A protein surface rich in arginine and lysine poses a double problem: these side chains end in positive charges that need water or polar partners, yet their long stems are hydrocarbon. The target, a predicted GIY-YIG superfamily endonuclease from Gammaproteobacteria, presented such a site, with basic helices beside a short stretch of strand.

Target sequence: MLSPWFVYMVRTRQDTLYTGVTTDVDRRFSEHCQGGSKSARYLRGKAPLTLAWHQVVASKQQAMQLEYRVKRLPRRTKDKLVLGLLHLGDLFPEINLDSQVLEMGKSVE

Starting minibinder, 73 residues: QKKPITVKEDKEEGHIEIDMPGKDQVSMDYDPEKDRWYVELYFVDEGDITFWVPAKYFPKFKEKLIKALEESQ

This is the structural model for those sequences.
Amino acid sequence: MLSPWFVYMVRTRQDTLYTGVTTDVDRRFSEHCQGGSKSARYLRGKAPLTLAWHQVVASKQQAMQLEYRVKRLPRRTKDKLVLGLLHLGDLFPEINLDSQVLEMGKSVE
Amino acid sequence: QKKPITVKEDKEEGHIEIDMPGKDQVSMDYDPEKDRWYVELYFVDEGDITFWVPAKYFPKFKEKLIKALEESQ
């Protein structure tokens, strides 16, 4: 019924990480890759882009809070998220991330 | 003279954080593998800017950045 919300990171040609939120990661990433007016200003001209990380979250409000907090993480911490060595629940235990939601986003089994 | 910015340095971890009024922020993180600094500029009303600075240029870059931010307050 409700659309899911995601927090995500895109890696640029320059090896920088961009953080955003969306209800549809594939659509949003495609918009960034096309480089037009729908692409984030920061990402224009920095192709090739790769989708480095994404995470389903409980609500739009949570997505916006996590976008703010994730983008301000030290780079080495962002790298750990991308590599799967760290999870949002490890960083922000006060945010009620349902572990089944997280496992559904990474594993259906 | 008053300094409205706050500079926090963790030299052991290679992390520098500069906080300005209005939640504008600069974060800089050292990458020892490639000997370079990851610089992130967060200006609430303008957006985010991120780039790498090679370590050989970083001391002067940091000095001038901090001076510019101090003088702009």

All structures and binding outcomes described here were computed, and none was measured. Each trial was compared with the baseline, the best design up to that point.

## Trial 1: Asp29Arg and Glu46Asp

With Asp29Arg and Glu46Asp together, the binder was predicted to bind much more weakly. Its strand residue Asp29 had rested against target Pro74, while Glu46, in a loop, had no lasting partner. The variant could not be placed reliably. A long, positive side chain near target Arg75 and Arg76 was the likelier cause, but the substitutions were not tested separately.

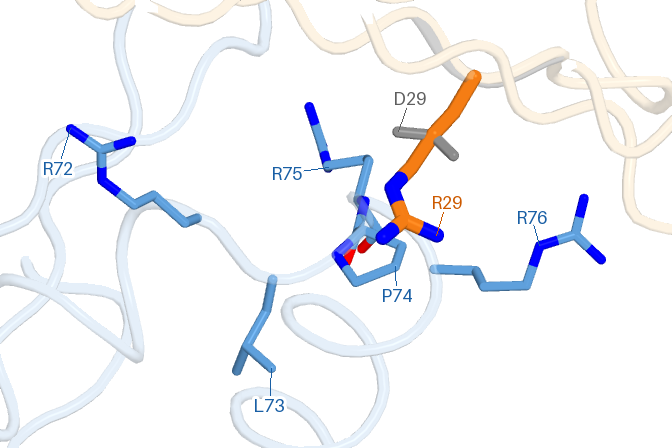
Asp29Arg laid onto the earlier pose near target Pro74, Arg75 and Arg76, with the old side chain gray, the new one orange and target residues blue. Here and below, any dashes link polar atoms that lie close in one sampled model; the text follows the consensus of the predictions, so the two can differ.

## Trial 2: Glu40Asp

Glu40Asp made the design a poorer predicted binder. From its strand, binder Glu40 had formed a salt bridge with target Lys78, and after the substitution the binding mode was uncertain. Aspartate keeps the charge but is one methylene shorter, which suggested that an acid here needed enough reach.

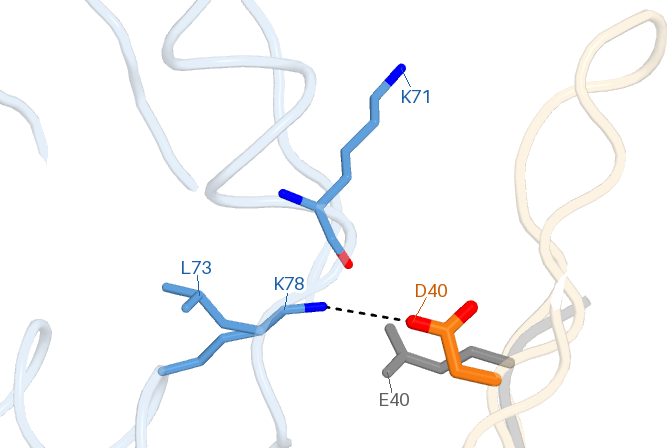
Glu40Asp beside target Lys71, Leu73 and Lys78.

## Trial 3: Glu40Phe

Glu40Phe ranked about level with the baseline and was not kept. The ring exchanged the salt bridge for packing against target Lys71 and Arg72. Binder Tyr42 lost its contacts with Lys71, while binder Thr50 gained a hydrogen bond to the target's own Tyr42. These gains and losses may have cancelled.

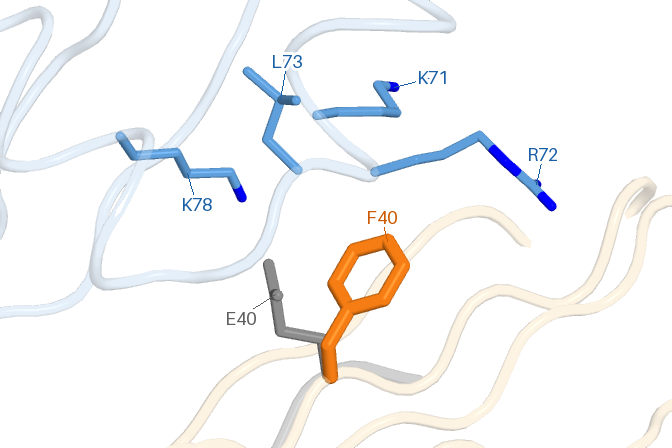
Glu40Phe with target Lys71, Arg72 and Lys78.

## Trial 4: Tyr38Asp and Thr50Asp

Combining Tyr38Asp and Thr50Asp brought a large predicted loss. Binder Tyr38 had lain against target Thr16 and Arg75 and hydrogen-bonded to the Leu17 backbone. Binder Thr50 had touched target Thr16 and Tyr42, bonding to the latter through its own backbone. No dependable complex emerged, perhaps because the pair removed packing surface and put charges where water was scarce.

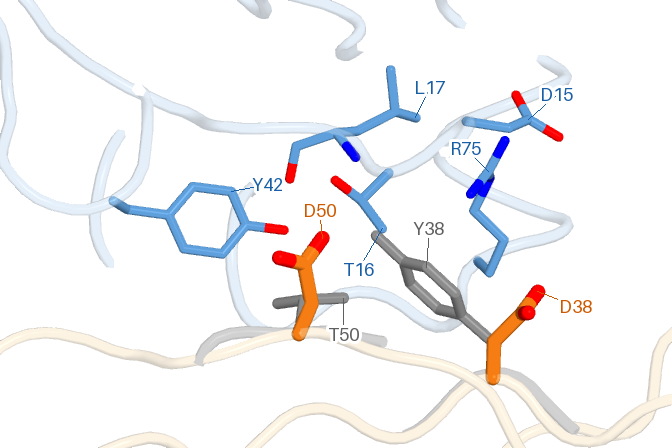
Tyr38Asp and Thr50Asp overlaid on the earlier pose, near target Thr16, Leu17, Tyr42 and Arg75.

## Trial 5: Lys34Leu

Predicted affinity decreased with Lys34Leu. Binder Lys34 sat in a loop without a consistent target contact, yet the leucine variant had no well-defined placement on the target. The contacts did not explain this result.

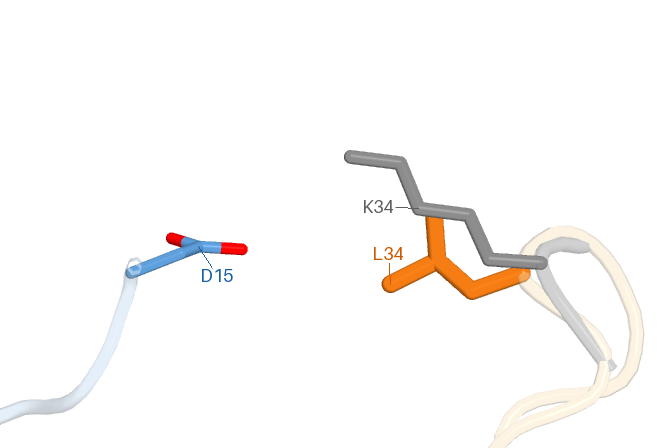
Lys34Leu superimposed on the earlier pose, with target Asp15.

## Trial 6: Tyr42Phe

The binder carrying Tyr42Phe was predicted to bind much more tightly and became the baseline. The ring, on the same strand as Glu40, still lay against target Lys71 and Arg72, but the hydrogen bond to the Lys71 backbone went with the hydroxyl. That bond may not have repaid the cost of stripping water from the hydroxyl, or it may have held the ring at an awkward angle.

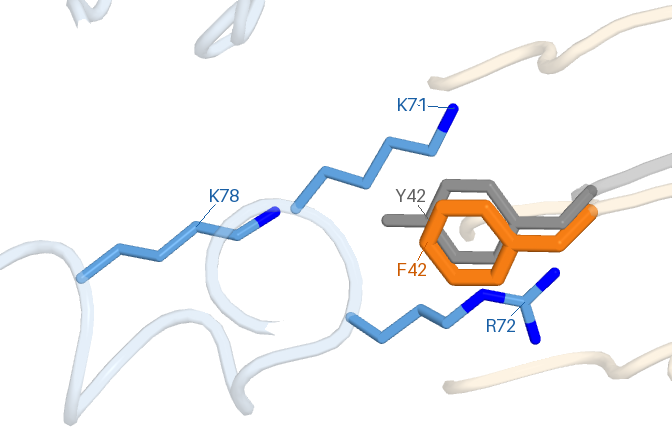
Tyr42Phe next to target Lys71, Arg72 and Lys78.

## Trial 7: Trp52Leu

Trp52Leu ranked far worse than the new baseline. The binder's strand residue Trp52 had hydrogen-bonded to the backbone of target Gln14 and Asp15 and leaned on Arg75. Leucine is hydrophobic but has neither a broad ring nor a side-chain donor, which plausibly explained why no convincing complex was found.

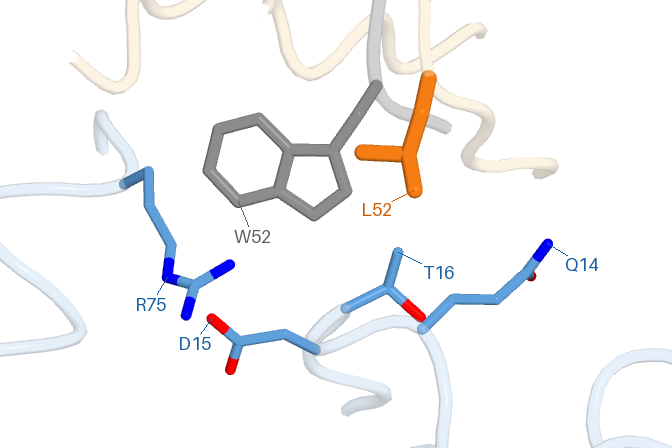
Trp52Leu with target Gln14, Asp15, Thr16 and Arg75.

## Trial 8: His15Arg

His15Arg gave a predicted gain and was carried forward. At this binder strand position, arginine preserved the contact that histidine had made with target Pro74 and added a hydrogen bond to the backbone of target Arg72. Its reach and hydrogen-bond donors apparently outweighed the cost of bringing another positive charge to a basic surface.

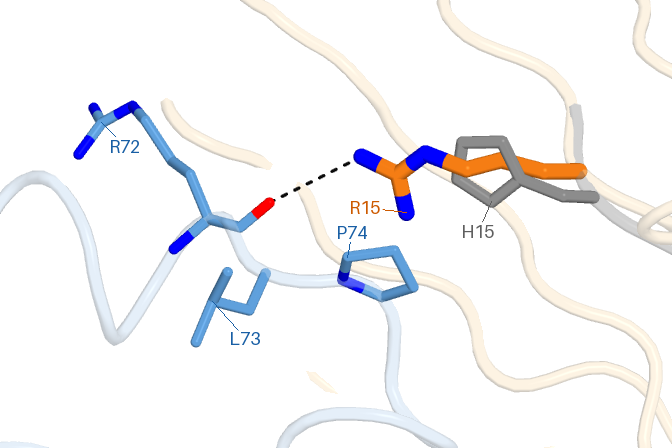
His15Arg alongside target Arg72, Leu73 and Pro74.

## Trial 9: Asp48Tyr

With Asp48Tyr, predicted affinity decreased sharply. The binder's loop residue Asp48 had formed a salt bridge with target Lys71, whereas tyrosine only lay against that lysine. Packing seemed a poor replacement for charge pairing here.

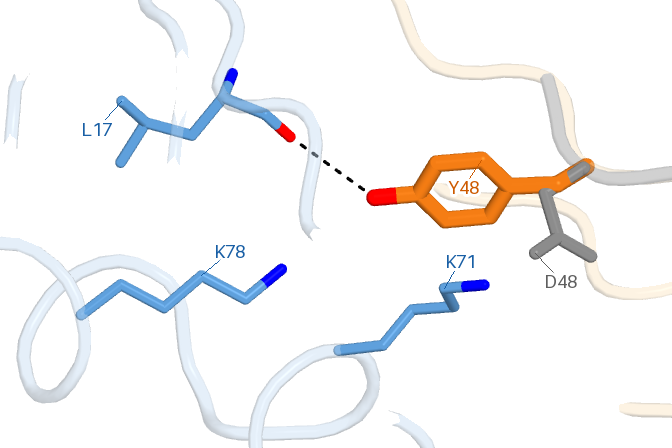
Asp48Tyr near target Leu17, Lys71 and Lys78.

## Trial 10: Trp52Glu

Trp52Glu produced a far poorer predicted binder. Glutamate might in principle have paired with target Arg75, against which the tryptophan had rested, but the variant's position was unresolved. Taken with the leucine result, this suggested that neither charge nor simple hydrophobicity could replace the indole's flat face and hydrogen bonding.

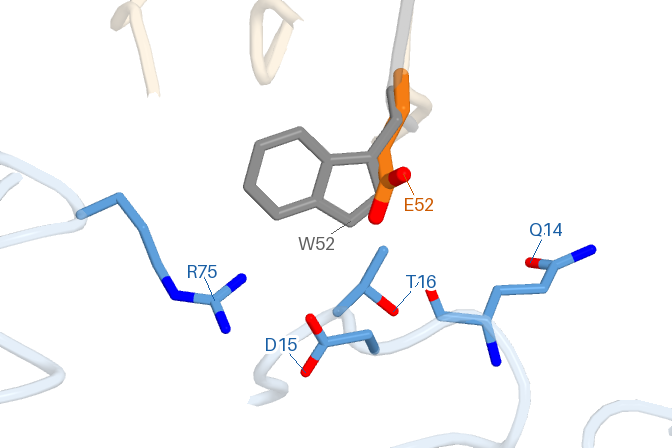
Trp52Glu laid onto the earlier pose beside target Gln14, Asp15 and Arg75.

## Trial 11: Arg15Tyr

Arg15Tyr ranked worse. Tyrosine still met target Pro74 but lost the hydrogen bond to the Arg72 backbone. Elsewhere, binder Gly14 and Asp29 gained hydrogen bonds to target Arg76, and binder Lys23 gained one to Arg72, while Asp29 came away from Pro74. The new bonds apparently did not make up for the lost contacts.

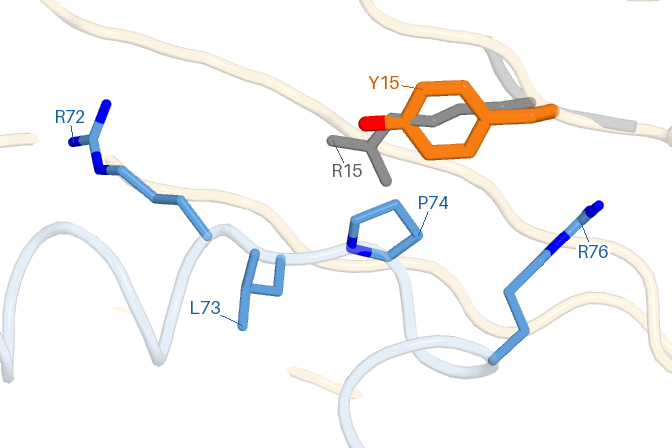
Arg15Tyr with target Arg72, Pro74 and Arg76.

## Trial 12: Asp48Pro

The Asp48Pro variant was predicted to bind more weakly. Proline only grazed target Tyr42 and Lys71, and the salt bridge was gone. Two very different replacements had now removed that bridge and lost ground, pointing to the charge as the useful feature.

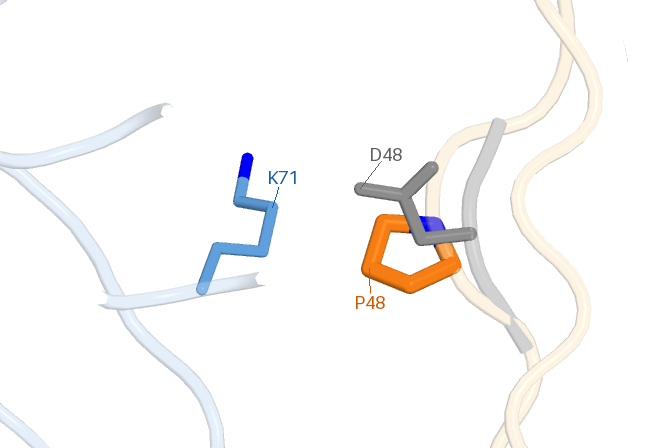
Asp48Pro beside target Lys71.

## Trial 13: Asp29Trp

Asp29Trp led to a large predicted loss. In the baseline, binder Asp29 nestled against target Pro74 and Arg75 and hydrogen-bonded to the Arg75 backbone. With tryptophan, no trustworthy arrangement was obtained. Like arginine earlier, it may have been too bulky for a spot suited to a small hydrogen-bond acceptor.

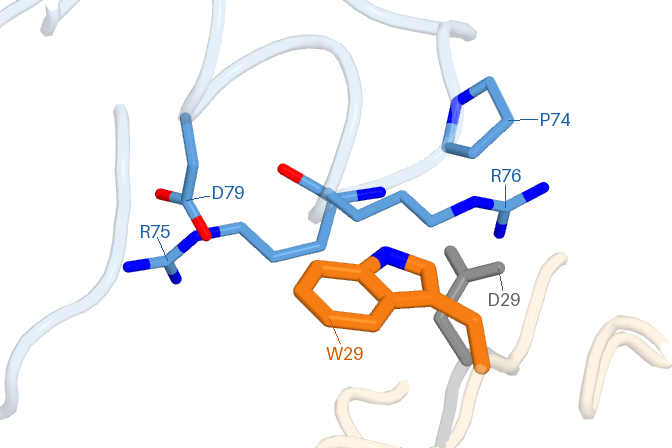
Asp29Trp overlaid on the earlier pose, near target Pro74, Arg75, Arg76 and Asp79.

## Trial 14: Glu40Tyr

Glu40Tyr ranked far worse. It removed the acid that paired with target Lys78 and left the binder's placement in doubt. Phenylalanine had been tolerated here, so ring size alone was an unlikely cause. The extra hydroxyl may have fitted poorly, although the baseline had also changed since then, notably at nearby binder position 42.

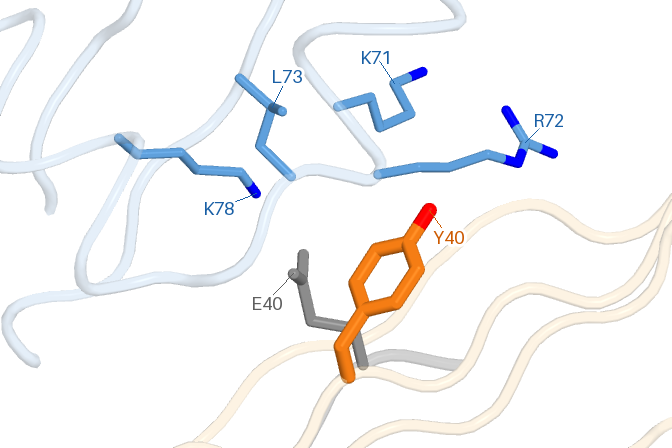
Glu40Tyr among target Lys71, Arg72, Leu73 and Lys78.

## Trial 15: Gly47Val and Ile49Glu

Predicted affinity increased with Gly47Val and Ile49Glu, and both entered the baseline. The binder's loop glycine had made no regular contact, whereas valine settled against target Arg41 and Tyr42. Binder position 49, on a strand, only brushed target Tyr42 before and after. The added nonpolar contact offered the more visible explanation, but neither substitution was tried alone.

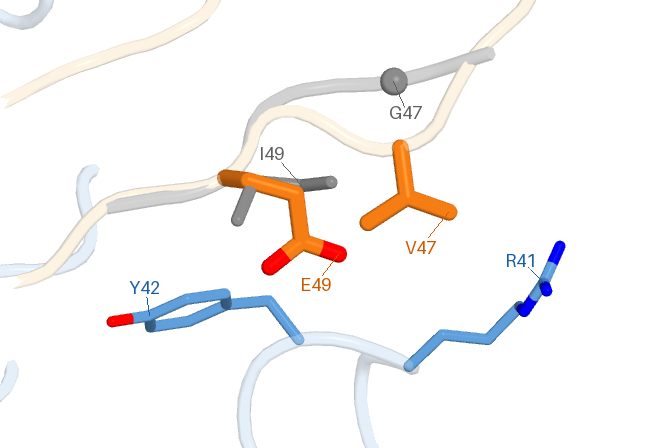
Gly47Val and Ile49Glu with target Arg41 and Tyr42.

## Trial 16: Glu13Gln and Glu40Ser

Glu13Gln with Glu40Ser yielded a poorer predicted binder. In its loop, binder Gln13 kept the backbone hydrogen bond to target Arg76, but the salt bridge became an ordinary hydrogen bond. Binder Ser40 lost the bridge to target Lys78 and found no stable partner. Removing two charge pairs probably caused the loss, though their shares could not be separated.

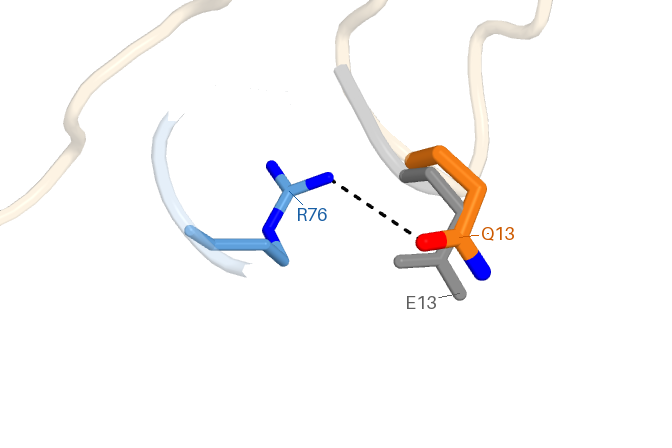
Glu13Gln next to target Arg76.

## Trial 17: Tyr38Phe

The Tyr38Phe variant was predicted to bind much more weakly. The ring stayed against target Thr16 and Arg75, but the hydrogen bond to the Leu17 backbone disappeared. Binder Thr50 also lost its packing with target Thr16 and Tyr42, while gaining a hydrogen bond to that tyrosine. Unlike the hydroxyl at binder position 42, this one appeared to anchor the surrounding interface.

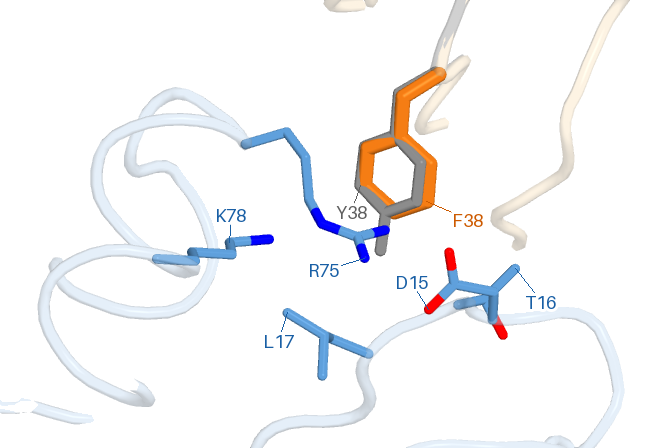
Tyr38Phe with target Thr16, Leu17 and Arg75.

## The resulting design and what the predictions favor

The best design combined Tyr42Phe, His15Arg, Gly47Val and Ile49Glu, ranked far better than the start, and had a confidently predicted interface.

Final sequence: QKKPITVKEDKEEGRIEIDMPGKDQVSMDYDPEKDRWYVELFFVDEVDETFWVPAKYFPKFKEKLIKALEESQ

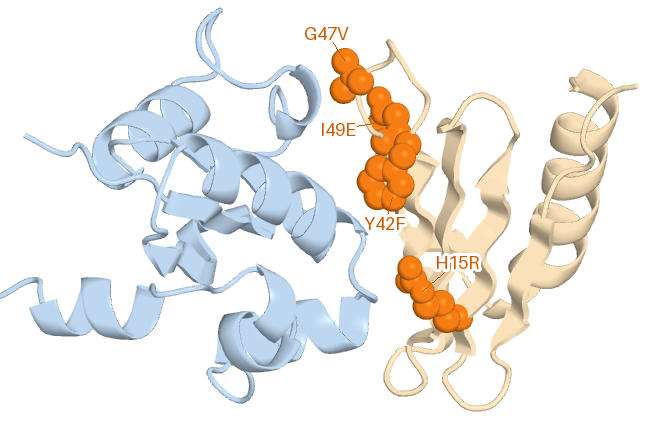
The final complex, with the target pale blue, the binder pale orange and side chains that differ from the start as orange spheres.

The predictions favor three aromatic binder residues with distinct roles. Tyr38 and Trp52 both pack against target Arg75 and hydrogen-bond to the target backbone, at Leu17 and at Gln14 and Asp15 respectively. Position 42 is better as a plain phenylalanine ring against target Lys71 and Arg72.

Around these rings, they favor binder acids facing target bases: Asp48 with Lys71, Glu40 with Lys78 and, on weaker evidence, Glu13 with Arg76. Near target Pro74, they prefer a compact aspartate at binder position 29 and an arginine at 15, each reaching the target backbone. Binder Val47 and Thr50 supply modest, uncharged side chains against target Tyr42, though each was changed only as part of a pair.

The substitutions to avoid, by these predictions, are those that put bulk at binder position 29, shorten the acid or place tyrosine at 40, or remove the Asp48 charge, the Trp52 indole or the Tyr38 hydroxyl.